The nanobody in these designs covered a two-part surface on its target, 2-succinyl-6-hydroxy-2,4-cyclohexadiene-1-carboxylate synthase. One part was a stretch of loop offering charged side chains and exposed backbone, and the other was a helical patch that mixed hydrophobic and polar residues.

Target sequence: MSNFFLPYLKSHFHGTCNGSGEQLLICLHGFGESAAHFSPLTEGLGDQFTIIALDMPLHGKTDWQENRVFEKDDLVAVVMRVLHRYEKERFSLLGYSMGGRLALCLVEKMPTRIDHLIMLAADGLKNNPWHMFVTQTGIGNKLFKYNTFHPQLFFTLLHLWRRLGLLNQSIYKFALHRMDQPEKRELVYNVWTIMRKMMPDKKRCKQLLSGYHVLTLLVFGKYDRVIPPILGTRFADGSFPCKMIVLEKGHQLISTELGFIIKKNL

Starting nanobody: EVQLVESGGGLVQPGGSLTLSCAASGFIFSFNKMAWYRQAPGKKRELVAAIGNFGSTKYMDSVKGRFTISRDNAKNSVYLQMNSLRAEDTAVYYCARLYYATGEPASWGQGTLVTVSS

Folding the sequences together gives this model.
């Protein structure tokens, strides 16, 4: 394993390089994770691929210094710098959770360069109305920022809605856990805001995956309460070349075993 | 280029107080976590306090309740208020800019000496 930095504008992206295969596999991590999360895949995939995992803004050792949010064209430019560094014209793409949503943004922008798309418990297959409100509207984002520092009203409303029967206990407990500490609130706000423009057009993505014959593998955990497999079933609607696998696992899919499962199904 | 300039170090008696300042430039200050580290002679550099970009804080156990880290995003500055100083607090104090996610130091200042002595 080696580490590298890619300069980009005033910023620097950190990544890891594993394996020695002739094909390039670019991996995008989930919320709050890093490039290192993918190291277990090397044993199964490292003979076929040179595996490049990237730290996204606000993650790992990536240092985002642009006075604006991270945009689709920035992600494309960083991926193009990876392609240039490894002297490749094409790559396979893997996205885990949040990284799956980012991967779809890359499909939207550079479908001609992608051999395989691998989506692991991928975000971006369904629009969450609350997420849309706080990331896509100015008022929503201001309220989100205010709530990050002053969550008492938010918790009061959550308690009231639960007592009125308007909010089930599972959603109530989930929301409380995500927002009960200042560090957790700050992380959610910062990452959701920096990634607010990473919203793929799913219909367009499917058209591009079909039109450019991008072979797609979807992997979900049977017990995943965050990204349930039904979202993959709905996305894999027969309009593009797609294979779907459901593992006897929760949301945490990355393992040495997964690397071999991916190899078998490419 | 990233620059972190510490000031406010000096000689102080046990039980006294001191305020360290760090002026930052060459990066978007409000996007970065900041920290104070210290290094006593012959010892490893250790984290004293860290502050997130929205003000969340973390302290080493031996300074909790005595030291307060703060930041002023308008002045691109981070501060360490040190109260009830003890001889074991004697060290060179370094301002650091941290990688957001890992909390590891990405950039360092030159350091400012704090001596706690009778």

None of these binders was made or tested, so every structure and binding effect here is a prediction. Residues are numbered sequentially along each chain, without an antibody numbering scheme. Each variant was built on the working design, the best so far, which at first was the starting nanobody.

## Variant 1: Y100N

Y100, in the binder's CDR3 loop, lay against target L58, L187 and N190 and hydrogen-bonded to N190. With asparagine there, computed binding went down sharply. The model could no longer place the binder reliably. Asparagine can form hydrogen bonds, but probably could not replace a broad ring against the two leucines.

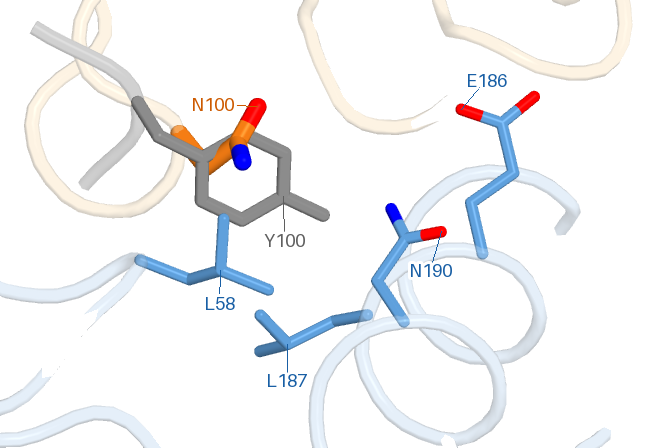
Y100N beside target L58, E186, L187 and N190, with the old side chain gray, the new one orange and target residues blue. Only one of the repeated predictions is pictured each time, with dashes for its possible hydrogen bonds; a bond that most other predictions lack is treated as absent in the text.

## Variant 2: Y99W

Next door in CDR3, Y99 rested on target K61 and was changed to tryptophan. The variant ranked lower. No dependable binding arrangement emerged, perhaps because the larger double ring fitted poorly against the target loop.

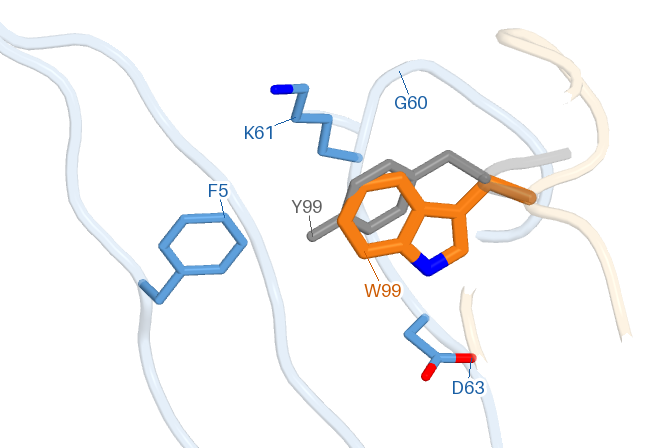
Y99W near target F5, G60, K61 and D63.

## Variant 3: F27Y and Y100F

F27 in CDR1, which only grazed target Q65, gained a hydroxyl, while Y100, seated on target L58, L187 and N190, lost one. Predicted binding was essentially unchanged, and neither mutation was kept.

Y27 brushed target K10 and Q65, and binder F31 gained contact with target L58. F100 preserved the tyrosine's packing without its hydrogen bond. This suggests that the ring mattered more than the hydroxyl, although the two mutations could have offset each other.

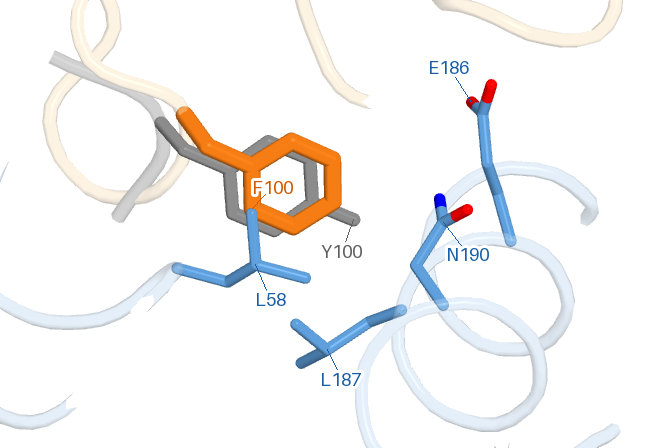
Y100F with target L58, E186, L187 and N190.

## Variant 4: Y100L

Leucine replaced the Y100 ring that met target L58, L187 and N190. This variant came out behind in the prediction, and its position on the target was uncertain. Leucine is hydrophobic but shorter and not flat, so greasiness alone seemed insufficient.

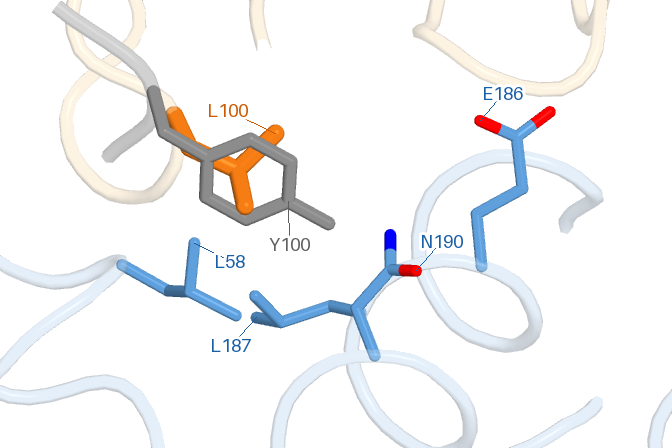
Y100L among target L58, E186, L187 and N190.

## Variant 5: Y100I

The same tyrosine, with its packing on the target's leucines and bond to N190, became isoleucine. By the model, the result was less likely to bind. There were no trustworthy contacts to inspect, but a side chain that branches close to the backbone may have lacked the ring's reach.

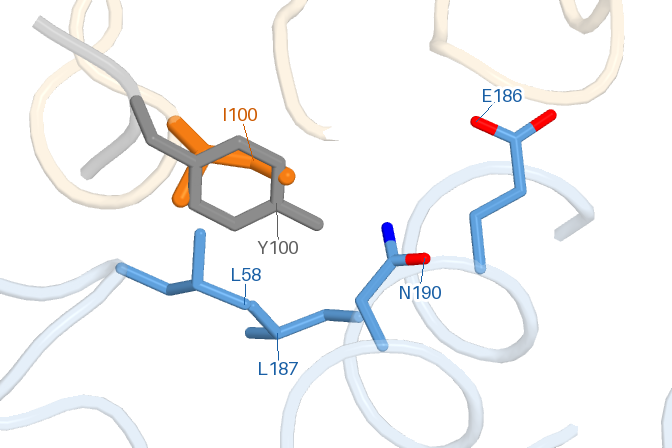
Y100I alongside target L58, E186, L187 and N190.

## Variant 6: R97N

R97 in CDR3 formed a salt bridge with target D63. Changing it to asparagine greatly reduced predicted binding and left the complex poorly defined. Short and neutral, asparagine cannot form that charge pair, which likely helped anchor CDR3.

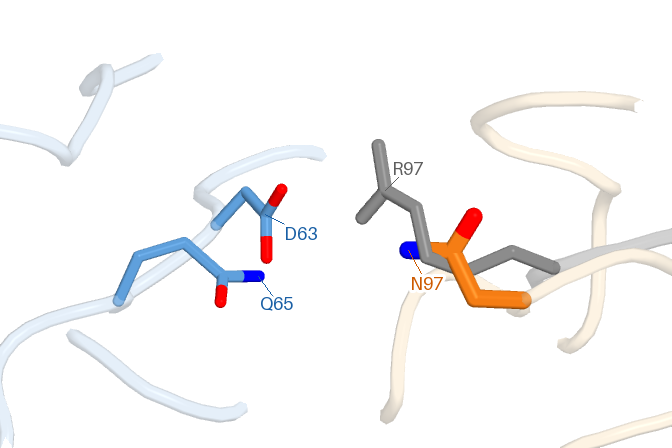
R97N near target D63 and Q65.

## Variant 7: S56R and T102S

S56 in CDR2, hydrogen-bonded to target E186, became arginine, and T102 in CDR3, resting on target G60, became serine. Together they ranked lower, with no reliable placement on the target. Arginine may have been too bulky despite the acidic residues nearby, or threonine's methyl group may have been missed. The pair cannot tell us which.

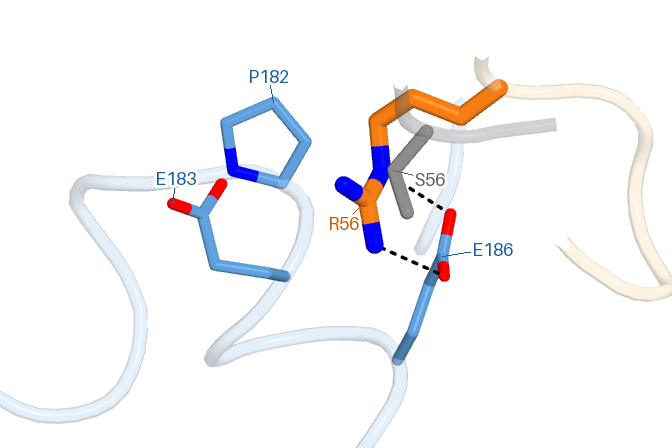
S56R beside target P182, E183 and E186.

## Variant 8: Y100M

Methionine took the place of Y100 against target L58, L187 and N190. Computed binding went down, and the model found no convincing arrangement. As with leucine and isoleucine, a nonaromatic hydrophobic chain cost less than asparagine but apparently could not stand in for a ring.

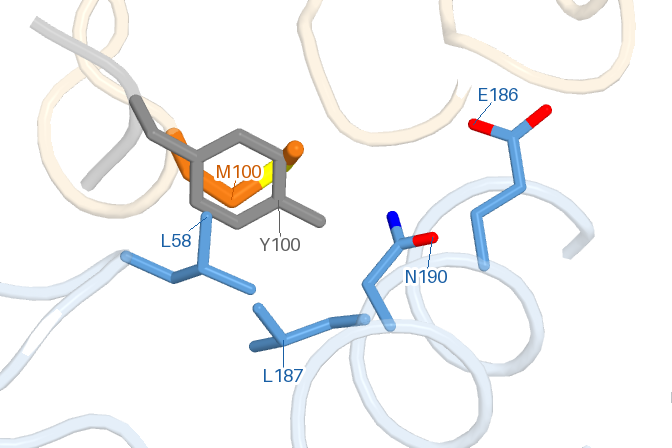
Y100M with target L58, E186, L187 and N190.

## Variant 9: S56A

This mutation removed the hydroxyl through which S56 bonded to target E186. The variant ranked about level, so the starting nanobody remained the working design. A56 bonded to E186 through its backbone, which may explain why the hydroxyl was dispensable.

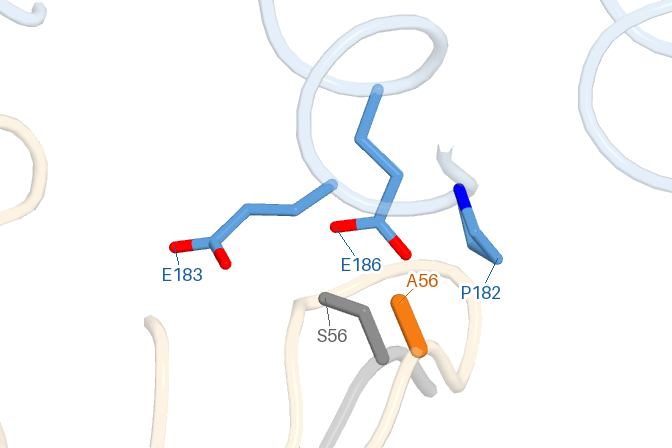
S56A next to target P182, E183 and E186.

## Variant 10: F31N

F31 in CDR1 made only glancing contact with target W64 and E66. With asparagine in its place, predicted binding improved, and this became the working design.

N31 had no consistent target contact, and binder N53 lost its hydrogen bond to target N190, so the contacts do not explain the gain. Possibly a polar residue suited this spot better than a large ring with little to lean on.

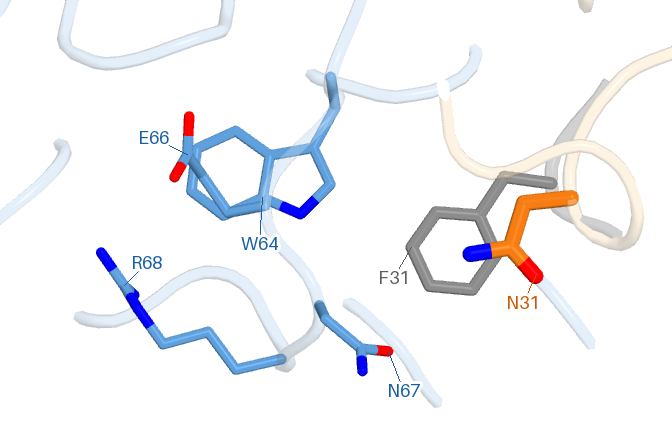
F31N near target W64, E66, N67 and R68.

## Variant 11: A101H

In the working design, A101 of CDR3 sat against target H59 and G60. Histidine left computed binding about where it was and was not carried forward. It touched target G32, E33, H59 and G60 and hydrogen-bonded to the backbone of G32 and G60. The cost of stripping water from a larger polar group may have cancelled those additions.

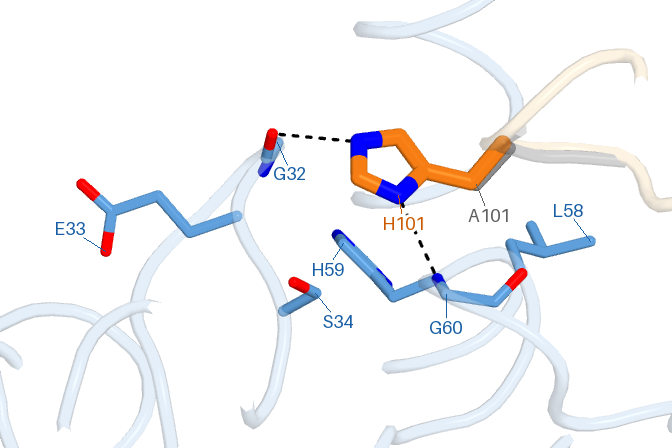
A101H among target G32, E33, H59 and G60.

## Variant 12: S30N and F54L

S30 in CDR1, which had no lasting target contact, became asparagine. F54 in CDR2, which lay across target K145, F149, E186, Y189 and N190, became leucine. The pair came out far ahead in the prediction, and both joined the working design.

N30 also had no steady partner. L54 nestled against target K145, T148, E186 and Y189, and the backbones of L54 and binder G55 both bonded to E186. Binder N53 regained its bond to target N190 and binder S56 met target F149, while binder I28 and A101 lost contact with target N67 and G60, respectively. The smaller leucine plausibly let CDR2 settle closer to the helices, but neither mutation was tried alone, so neither can claim the gain.

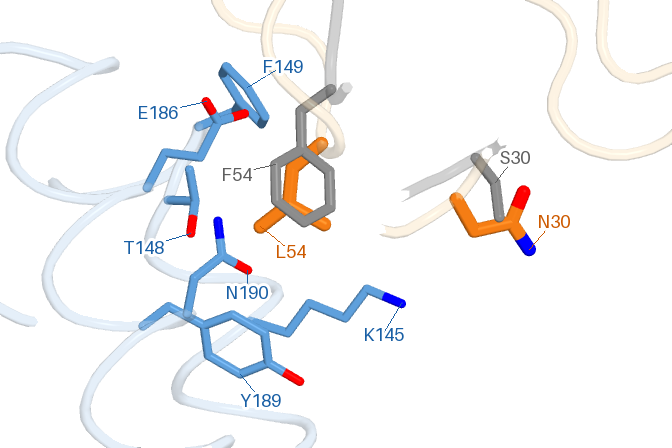
F54L, made together with S30N, and target K145, T148, F149, E186, Y189 and N190.

## Variant 13: G52Y and N53M

In CDR2, G52 skimmed target E186 and N53 bonded to target N190. Replacing them with tyrosine and methionine made the nanobody less likely to bind, by the model.

Y52 pressed on target E183 and E186. M53 bonded to E186 through its backbone but merely touched N190. Binder G55 lost its backbone bond to E186, and binder Y100 its packing on N190. Added bulk at either position may have displaced the loop.

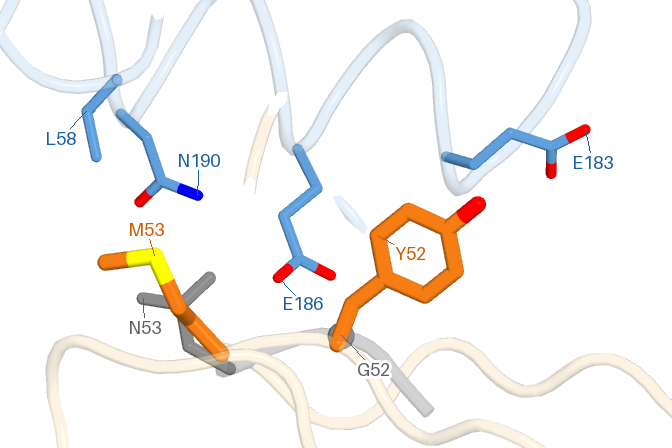
N53M and G52Y with target L58, E183, E186 and N190.

## Variant 14: A101T

A101, now touching only target H59, became threonine. Computed binding went up, and the mutation was kept.

T101 retained that contact, bonded through its side chain to the backbone of target G60, and made a backbone-to-backbone bond with target L58. Binder I28 gained contact with target E66 and N67, while binder Y100 gained a bond to target E186 and lost its packing on N190. Histidine had also reached the target backbone, so threonine's advantage may have been doing so with a compact side chain.

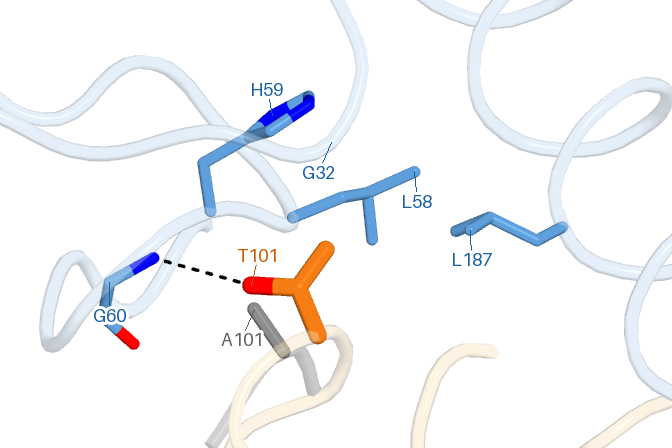
A101T beside target G32, L58, H59, G60 and L187.

## Variant 15: N53H

Histidine replaced N53, the CDR2 partner in a hydrogen bond with target N190. The variant ranked far lower and was set aside.

H53 touched N190 without that bond, and its backbone bonded to target E186. Binder Y100 regained packing on N190, but binder G55 and S56 lost their backbone bonds to E186, and S56 lost contact with target E183. Since F31N had improved the prediction despite losing the N190 bond, this wider disturbance of CDR2 seems the likelier cause.

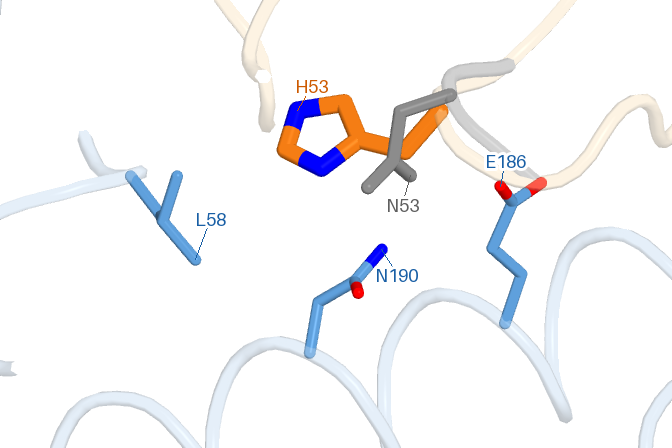
N53H near target L58, E186 and N190.

## What the predictions favor

The best design overall was variant 14, which carried S30N, F31N, F54L and A101T and ranked far higher than the start, with a confidently predicted interface.

Final nanobody: EVQLVESGGGLVQPGGSLTLSCAASGFIFNNNKMAWYRQAPGKKRELVAAIGNLGSTKYMDSVKGRFTISRDNAKNSVYLQMNSLRAEDTAVYYCARLYYTTGEPASWGQGTLVTVSS

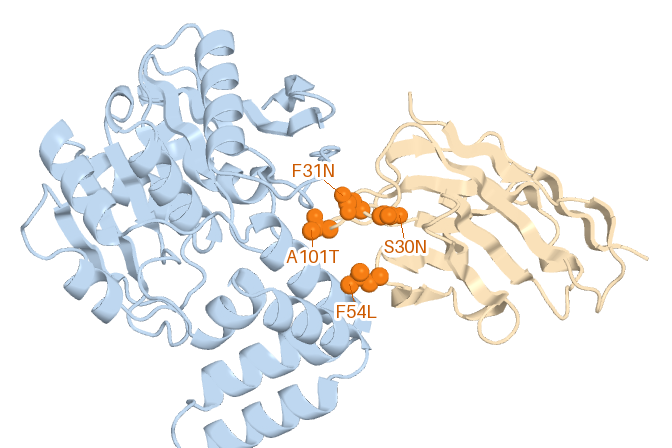
The final complex, with the target pale blue, the binder pale orange and side chains that differ from the start as orange spheres.

In CDR3, the predictions favor arginine at 97 to pair with target D63, tyrosine over tryptophan at 99 against target K61, and a compact threonine at 101 to bond with the target loop's backbone. Position 100 appears to need an aromatic ring against target L58 and L187. Binder I28 also grips the loop, at target Q65 to N67, though it was never varied.

On the helical patch, they favor a CDR2 whose backbone can bond to target E186, with asparagine at 53, a small residue at 56, and leucine at 54, at least alongside asparagine at 30. At the edge of the site, asparagine is preferred to phenylalanine at binder position 31. The changes to avoid are removing the charge at 97 or the ring at 100 and, probably, crowding CDR2 with bulky side chains.